The target is a lipase chaperone from Psychrobacter, possibly a single domain of it.

Target sequence: MPLLSKKQDVASLRQQYFDKTTIEAFFGASDSYDDYSMEMVRINQNEQMSEAQKQAARQDYVSRLPDGAIKTNIMQQANLNELMARTEQMKAQGASPEALYNMRRELVGEAAAARLAQVDQEDANFDQRFTQYEAQKGQLLSQSANPAEAQIQIDQLEQQLFDAAERKRLSGYAALQETKTQ

Starting minibinder: MKKKKKKKKRKRILKKLFIQIYKKLRMLAKIYDIDPEEFLEGLGSILSDDDDDDDSDENFKELLRLAEKMPPELAEFVLNLLRKYLEFRSRISR

Predicted starting complex, target first:
């Protein structure tokens, strides 16, 4: 096993990073993380670059960082950001669940890719219930002369379709959907 | 008057941003095989758009407490993401 593979070695490293050293490194490294984030924005917004060229440019920036803990952590962030960006792109292009799995496996491994496939199924289920909710809510609002009675029925619909945690997020999802349609 | 309209618009923007961050953090929790609801329980208070939000030192301490429960690589990613969220939230309240 590697030098840091033992449970005790991992715990010692975590304590070192989260005590005084973690606070100082996080604030002292913030410029490097800001520079990385701004460069990713510049690359992603460059309309003269293909997606393949953007991927190569993002990888090239990270490869040029000085070796050390900051580079290692930025590489992990870059893998996660690539996974999220590729997921969004591939879903917009209608990619199959198999294609998504294969892409994710390359970035985060087989077990994590399988768990993310479960996230996709859960998201699809929620999106389906949210679409149903928005349609039925619209009908209740358009058919009711009494807003207070409509709201009672809307509250019942929310309890039928969503658990307590999901209901707290409904207004945020509604706001997000309005941005996409407007 | 204008303060109420600005606060309502800011609250709507923060709700949208919370969902975007929530979705990313849920994926991160699953990548690292962490229970998303346990992982995100404390973050709800930090990401709340309900109260006065001039308590940035307390929000940062809560972020550090949550980061102590994570692998160091994930902790730095989460802290950077939330720091950017809090900076953005501060800008739109100007």
């Amino acid at each position: 096993m590697p030098l840091l593979s033992k449970k005790q070695d991992v715990a010692s490293l975590r304590q070192q990073y989260f005590d005084k050293t973690t606070i100082e490194a996080f604030f002292g490294a913030s410029d490097s993380y800001d520079d990385y984030s701004m460069e990713m924005v510049r690359i992603n917004q460059n309309e003269q670059m293909s997606e393949a060229q953007k991927q190569a440019a993002r990888q090239d920036y990270v490869s040029r960082l000085p070796d050390g803990a900051i580079k290692t952590n930025i590489m992990q962030q870059a893998n996660l950001n690539e996974l999220m960006a590729r997921t969004e792109q591939m879903k917009a292009q209608g990619a199959s669940p198999e294609a998504l799995y294969n892409m994710r496996r390359e970035l985060v491994g087989e077990a994590a890719a399988a768990r993310l496939a479960q996230v996709d199924q859960e998201d699809a289920n929620f999106d389906q219930r949210f679409t149903q909710y928005e349609a039925q809510k619209g009908q209740l609002l358009s058919q009711s002369a009494n807003p207070a009675e409509a709201q009672i029925q809307i509250d019942q619909l929310e309890q039928q379709l969503f658990d307590a945690a999901e209901r707290k997020r409904l207004s945020g999802y509604a706001a997000l959907q309005e941005t996409k349609t407007q | 008057m204008k303060k109420k309209k600005k606060k309502k618009k800011r609250k709507r923007i923060l709700k949208k941003l919370f969902i975007q961050i929530y979705k990313k953090l849920r994926m991160l929790a699953k990548i690292y095989d962490i229970d998303p609801e346990e992982f995100l329980e404390g973050l709800g208070s930090i990401l709340s758009d309900d109260d006065d939000d001039d308590d940035s030192d307390e929000n940062f301490k809560e972020l550090l407490r949550l980061a102590e429960k994570m692998p160091p690589e994930l902790a730095e990613f989460v802290l950077n993401l939330l720091r950017k969220y809090l900076e953005f939230r501060s800008r739109i309240s100007r």

All structures and binding effects described here were computed, and none was measured.

## Mutant 1: Ile31→Val/Leu79→Phe

Binder Ile31, in helix 1, packed against the target's Val108 and Leu116, while Leu79, in helix 4, touched target Phe26. Predicted binding was about the same, so the starting design remained the template. The pose shifted, but valine kept isoleucine's contacts, including a backbone hydrogen bond to target Arg115, and Phe79 met target Phe27. Both sites stayed hydrophobic, which probably explains the tolerance.

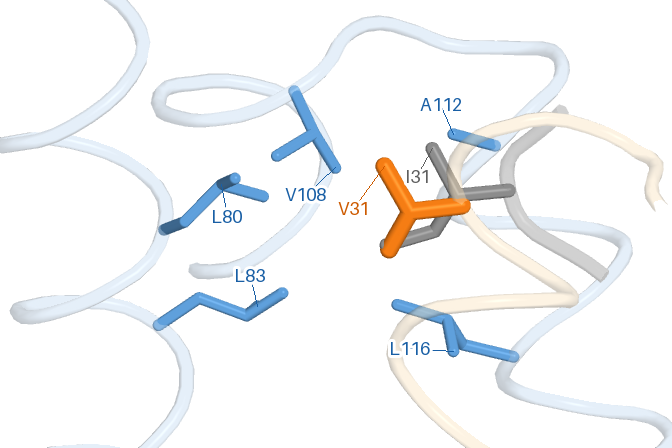
Ile31→Val near target Val108 and Leu116, with the old side chain gray, the new one orange and target residues blue. These views use one predicted model apiece and draw its polar contacts as dashes; a bond that most other predictions lack is treated as absent in the text.

## Mutant 2: Arg12→Asn/Lys24→Phe

In helix 1, Arg12 formed a salt bridge with target Glu178 and leaned on Ala175, and Lys24 lay against target Met84. This mutant was predicted to bind worse and was dropped. Phe24 still met Met84, but short, neutral Asn12 hardly reached its partners. The missing salt bridge may have mattered, although the shifted pose also cost binder Lys15 its hydrogen bond to target Ser171.

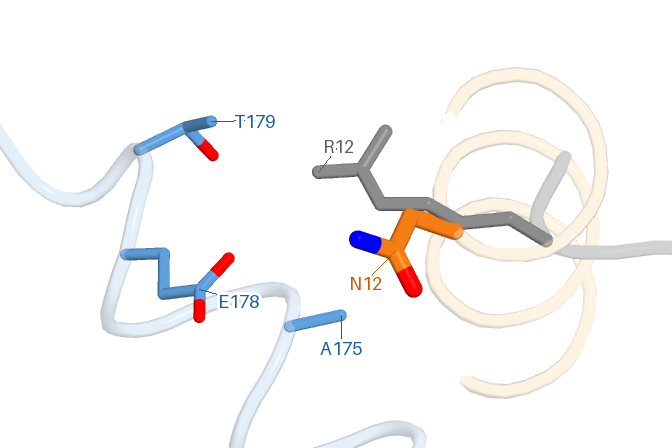
Arg12→Asn beside target Ala175, Glu178 and Thr179.

## Mutant 3: Tyr22→Ala/Ile31→Val/Asp33→Gly/Glu68→Lys

Tyr22 hydrogen-bonded to target Arg169, Ile31 sat on its hydrophobic patch, and loop residue Asp33 paired with target Arg115. Glu68, in helix 3, had no lasting contact. The result was a large predicted loss, and the template stayed. No reliable pose emerged. Since Val31 had been tolerated, stripping side chains from two target arginines is a plausible, unproven cause.

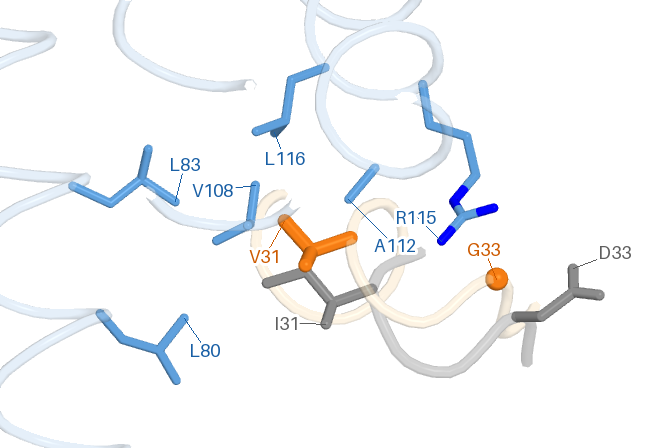
Ile31→Val and Asp33→Gly near target Val108, Arg115 and Leu116.

## Mutant 4: Leu28→Gln/Ile31→Thr/Glu76→Arg/Phe77→Tyr

Leu28 contacted the target's Leu80 and Met84, and Ile31 its Val108 and Leu116. In helix 4, Glu76 hydrogen-bonded to target Tyr33 and Asn73, and Phe77 rested on target Gln77 and Leu80. The predicted effect was neutral, leaving the template unchanged. In a shifted pose, Gln28 and Thr31 still packed on hydrophobic residues, while Arg76 and Tyr77 largely disengaged. Those helix 4 contacts were apparently dispensable.

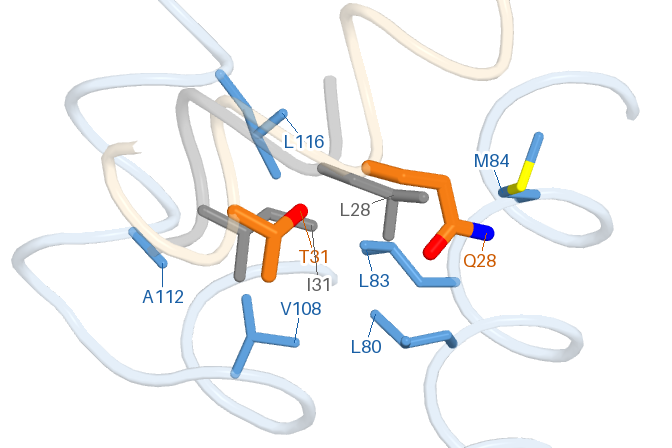
Ile31→Thr and Leu28→Gln near target Leu80, Met84 and Val108.

## Mutant 5: Arg12→Lys/Ala67→Gln/Glu73→Arg/Glu76→Arg

Arg12 paired with target Glu178, and Ala67 grazed target Phe18. Glu73 touched the target's Gln76, and Glu76 its Tyr33 and Asn73. Predicted binding hardly moved, and the template was kept. Lys12 preserved the salt bridge, suggesting that either long cation served. Gln67 reached target Phe26 and Arg73 hydrogen-bonded to Gln76, perhaps offsetting the bonds lost with Arg76.

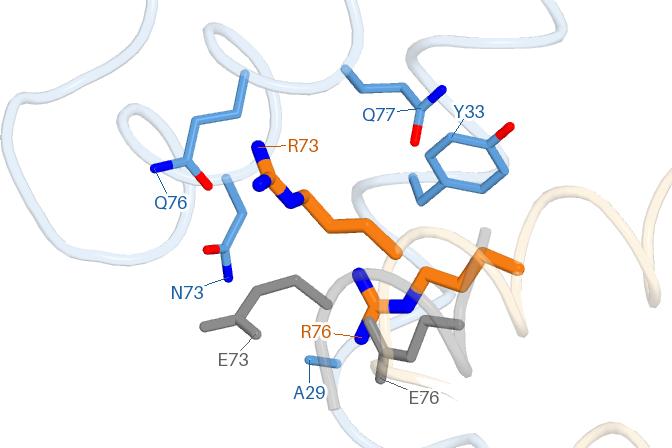
Glu76→Arg and Glu73→Arg near target Tyr33, Asn73 and Gln76.

## Mutant 6: Lys15→Arg/Lys30→Leu/Glu68→Arg/Glu76→Asp

Lys15 hydrogen-bonded to target Ser171, while Lys30 lay on target Val119 and bonded to Arg115 through the backbone. Glu68 was free, and Glu76 engaged target Tyr33 and Asn73. Predicted binding was weaker, so none of these was retained. Leu30 added target Leu116, Asp76 moved to target Phe27, and Arg68 stayed free. However, Arg15 only brushed Ser171, and the shift broke binder Arg26's salt bridge to target Glu122. These polar losses may have outweighed the new packing.

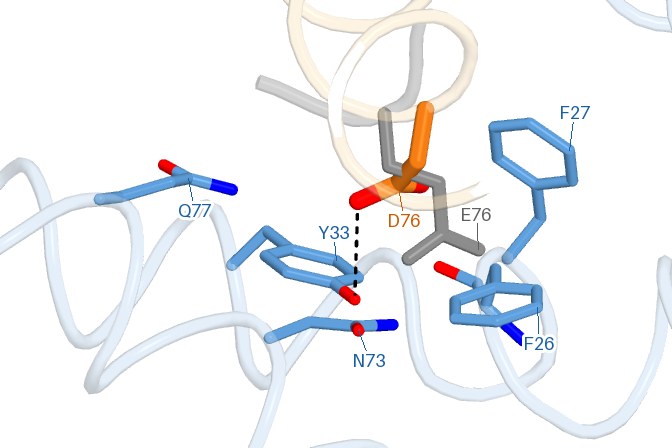
Glu76→Asp near target Phe27, Tyr33 and Asn73.

## Mutant 7: Lys16→Ala/Glu68→Leu

Lys16 packed on the target's Ala175 and Leu176 and hydrogen-bonded to its Thr179, whereas Glu68 had no steady partner. The mutant was predicted to bind about as well as the template, which stayed. Ala16 kept the packing without the hydrogen bond, and Leu68 skimmed target Phe26. Lysine's charged tip therefore seemed to contribute little.

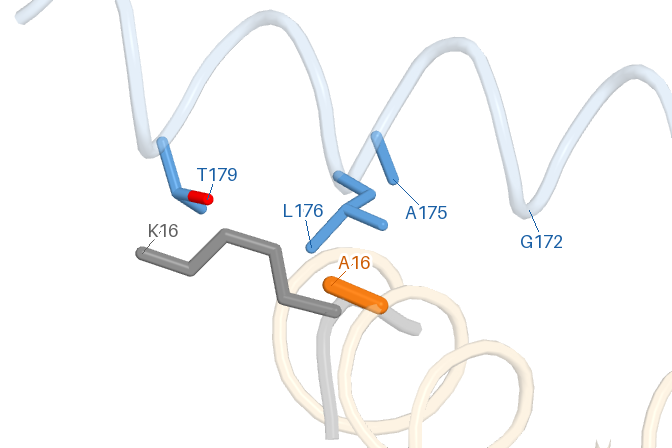
Lys16→Ala beside target Ala175, Leu176 and Thr179.

## Mutant 8: Lys23→Glu/Ala75→Asp

Lys23 lightly touched target Tyr173, and Ala75 made no regular contact. There was no clear predicted gain or loss, and the template stood. The pose shifted, bringing Asp75 against target Met84. Glu23 hydrogen-bonded to Tyr173 but approached the target's negative Asp123, so attraction and repulsion may have cancelled.

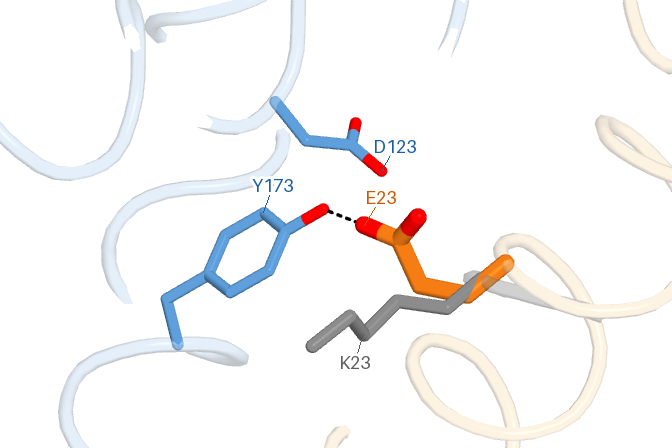
Lys23→Glu near target Asp123 and Tyr173.

## Mutant 9: Tyr22→Val/Lys30→Ala/Glu68→Met/Ala75→Gln

Tyr22 packed and hydrogen-bonded against target Arg169, and Lys30 contacted target Val119 and Arg115. Neither Glu68 nor Ala75 engaged the target steadily. This combination was predicted to bind better and became the template. Val22 kept only the packing, while Ala30 kept the backbone bond and settled against target Arg115 and Leu116. Met68 and Gln75 had no stable partners. The binder repositioned, bringing its Asp57 and Phe60 onto target Tyr17. Smaller helix 1 side chains may have permitted this, but no substitution was tested alone.

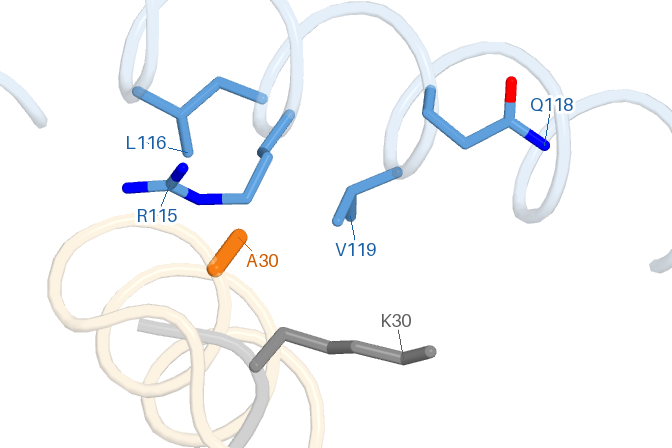
Lys30→Ala near target Arg115, Leu116 and Val119.

## Mutant 10: Ile31→Val/Lys61→Thr/Leu64→Gly/Arg94→His

Ile31 now touched the target's Leu80, Leu83 and Leu116. In helix 3, Lys61 lay on target Tyr17 and Leu64 on target Phe18 and Phe26, while terminal Arg94 reached target Lys6. The predicted effect was negative, and mutant 9 remained the template. Val31 stayed packed and Thr61 hydrogen-bonded to Tyr17, but His94 disengaged and Gly64 lost both aromatic partners as the pose moved. Glycine is a likely contributor, since it removes packing and tends to destabilize helices.

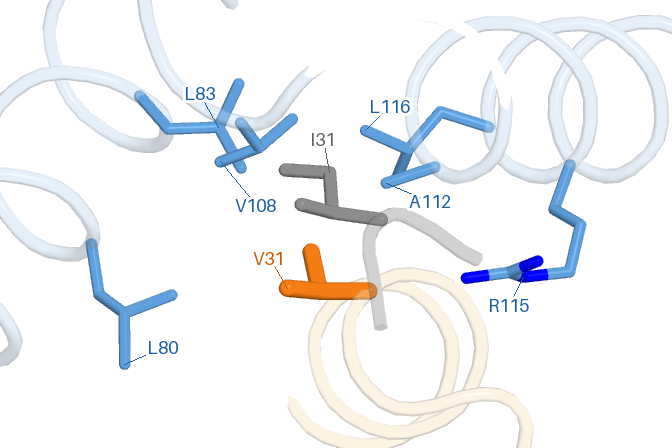
Ile31→Val near target Leu80, Leu83, Val108 and Leu116.

## Mutant 11: Lys15→Thr/Lys24→Ala/Arg26→Thr/Glu73→Ser

Lys15 bonded to target Ser171, Lys24 touched target Met84, and Arg26 bridged target Glu122 and Asp123. Glu73 only grazed target Gln76. Predicted binding was far weaker, and the mutant was discarded. It could not be placed dependably on the target. Threonine has neither arginine's reach nor its charge, making the loss of Arg26 a reasonable suspect, though three other side chains also shrank.

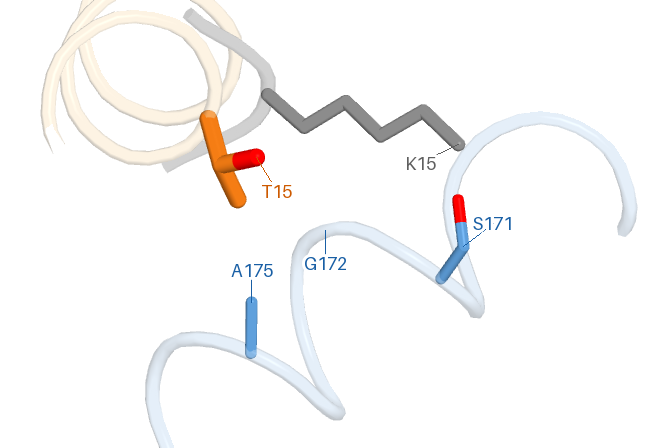
Lys15→Thr, laid onto the earlier design's pose, near target Ser171, Gly172 and Ala175.

## Mutant 12: Lys16→Ile/Ser90→Glu

Lys16 still contacted the target's Ala175, Leu176 and Thr179, while Ser90, in helix 4, brushed target Asp9 and Leu13. The pair gave a predicted gain and was carried forward. Ile16 packed on Ala175 and Leu176 without the Thr179 hydrogen bond, and Glu90 remained peripheral. Given alanine's neutral showing, extra hydrophobic bulk at position 16 may have helped, although Glu90's role was not separated.

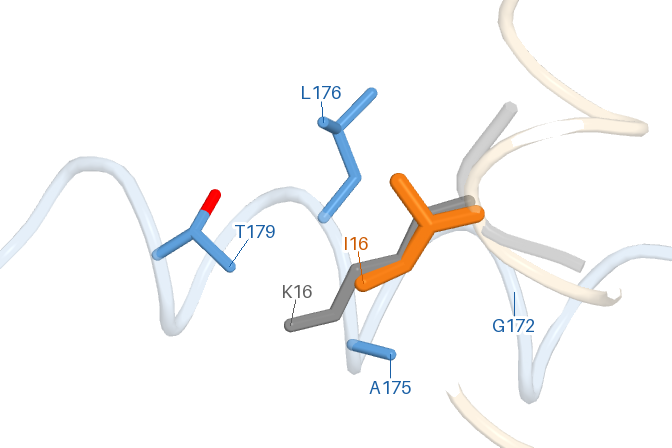
Lys16→Ile beside target Ala175, Leu176 and Thr179.

## Mutant 13: Leu28→Met/Ile31→Val/Phe60→Ile/Leu79→Val

Leu28 packed on target Leu80, and Ile31 on target Leu116. Phe60 skimmed the target's Phe26, while Leu79 covered its Ala25 and Phe26. These substitutions were predicted to bind worse, so mutant 12 stayed the template. Met28 and Val31 retained their partners, Ile60 lost a marginal contact, and Val79 traded Ala25 for target Phe27. Such modest changes do not explain the result.

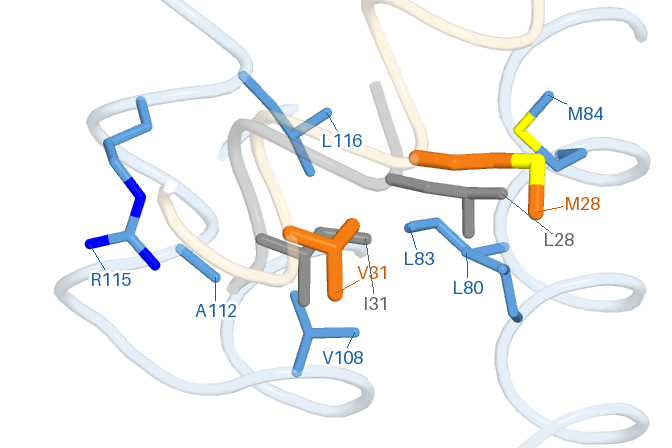
Ile31→Val and Leu28→Met near target Leu80, Val108 and Leu116.

## Mutant 14: Val22→Asp/Ser45→Asp

Val22 rested on target Arg169, and Ser45, in helix 2, had no consistent contact. Predicted binding weakened, and the template was retained. Asp22 and Asp45 formed salt bridges with target Arg169 and Lys168, respectively. However, binder Glu37 lost its own bridge to Arg169, and binder Arg26 ended up near that positive charge. Asp22 apparently replaced an existing ion pair while sacrificing packing.

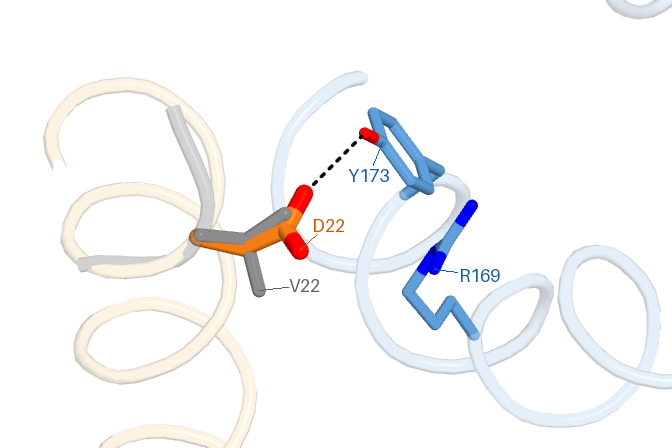
Val22→Asp near target Arg169 and Tyr173.

## Mutant 15: Arg12→Phe/Val22→Phe/Lys24→Trp/Ser93→Leu

Arg12 held target Glu178 and the backbone of Ala175, Val22 touched target Arg169, and Lys24 met target Met84. Ser93 was unengaged. The predicted effect was negative, and the template held. All three aromatics packed against the target, while Leu93 stayed free. Yet Phe12 could form neither of arginine's polar bonds, and the shifted pose broke binder Glu37's bridge to Arg169. Added bulk seemingly could not compensate.

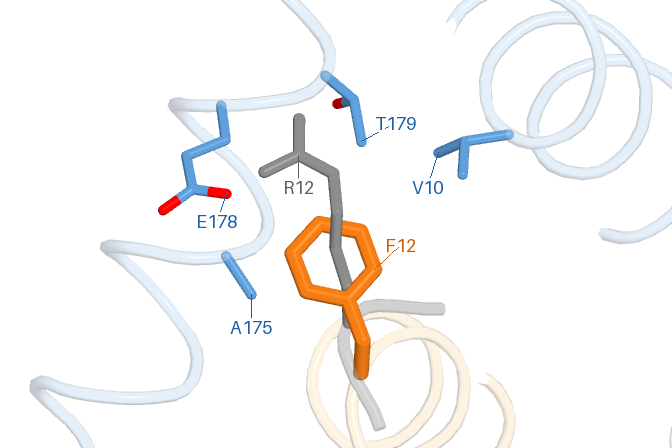
Arg12→Phe, with the old binder laid onto the new pose, near target Ala175, Glu178 and Thr179.

## The best design and what the target favors

Mutant 12 was best overall, with a confidently modelled interface and far stronger predicted binding than the start. It carried Lys16→Ile/Tyr22→Val/Lys30→Ala/Glu68→Met/Ala75→Gln/Ser90→Glu.

Final sequence: MKKKKKKKKRKRILKILFIQIVKKLRMLAAIYDIDPEEFLEGLGSILSDDDDDDDSDENFKELLRLAMKMPPELQEFVLNLLRKYLEFRERISR

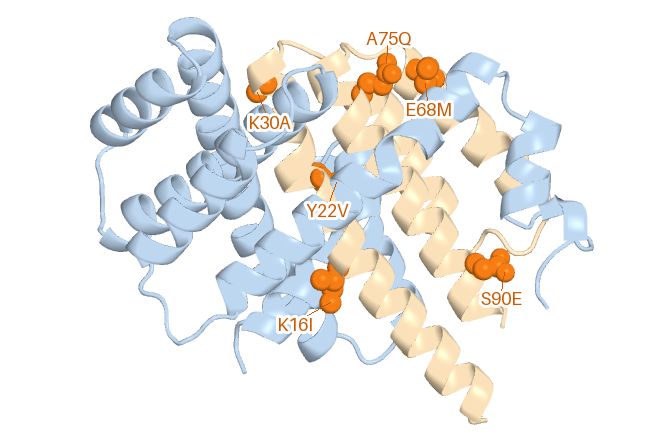
The final complex, with the target pale blue, the binder pale orange and side chains that differ from the start as orange spheres.

Substitutions always came in groups, so preferences at single positions are inferences. The predictions favor a helix 1 with long cations at binder positions 12 and 26, facing target Glu178 and Glu122/Asp123, and lysine at 15 for target Ser171. Binder acids at 33, 37 and 41 complement the target's Arg115, Arg169 and Lys168.

Among these charges, the predictions favor compact nonpolar residues: binder Ile16 on target Ala175 and Leu176, Ile19 and Val22 on target Arg169, and Ala30 on target Arg115. Binder Met27, Leu28 and Ile31 cover the target's Leu80, Met84 and Leu116, with some latitude at 28 and 31. Binder Leu64, Met68, Leu79, Leu82 and Leu86 supply hydrophobic packing around target Phe18, Thr22 and Phe26.

The predictions argue against removing the charges at binder positions 12, 26 and 33, putting glycine at 64 or aromatics at 24, and adding a salt bridge that merely displaces another.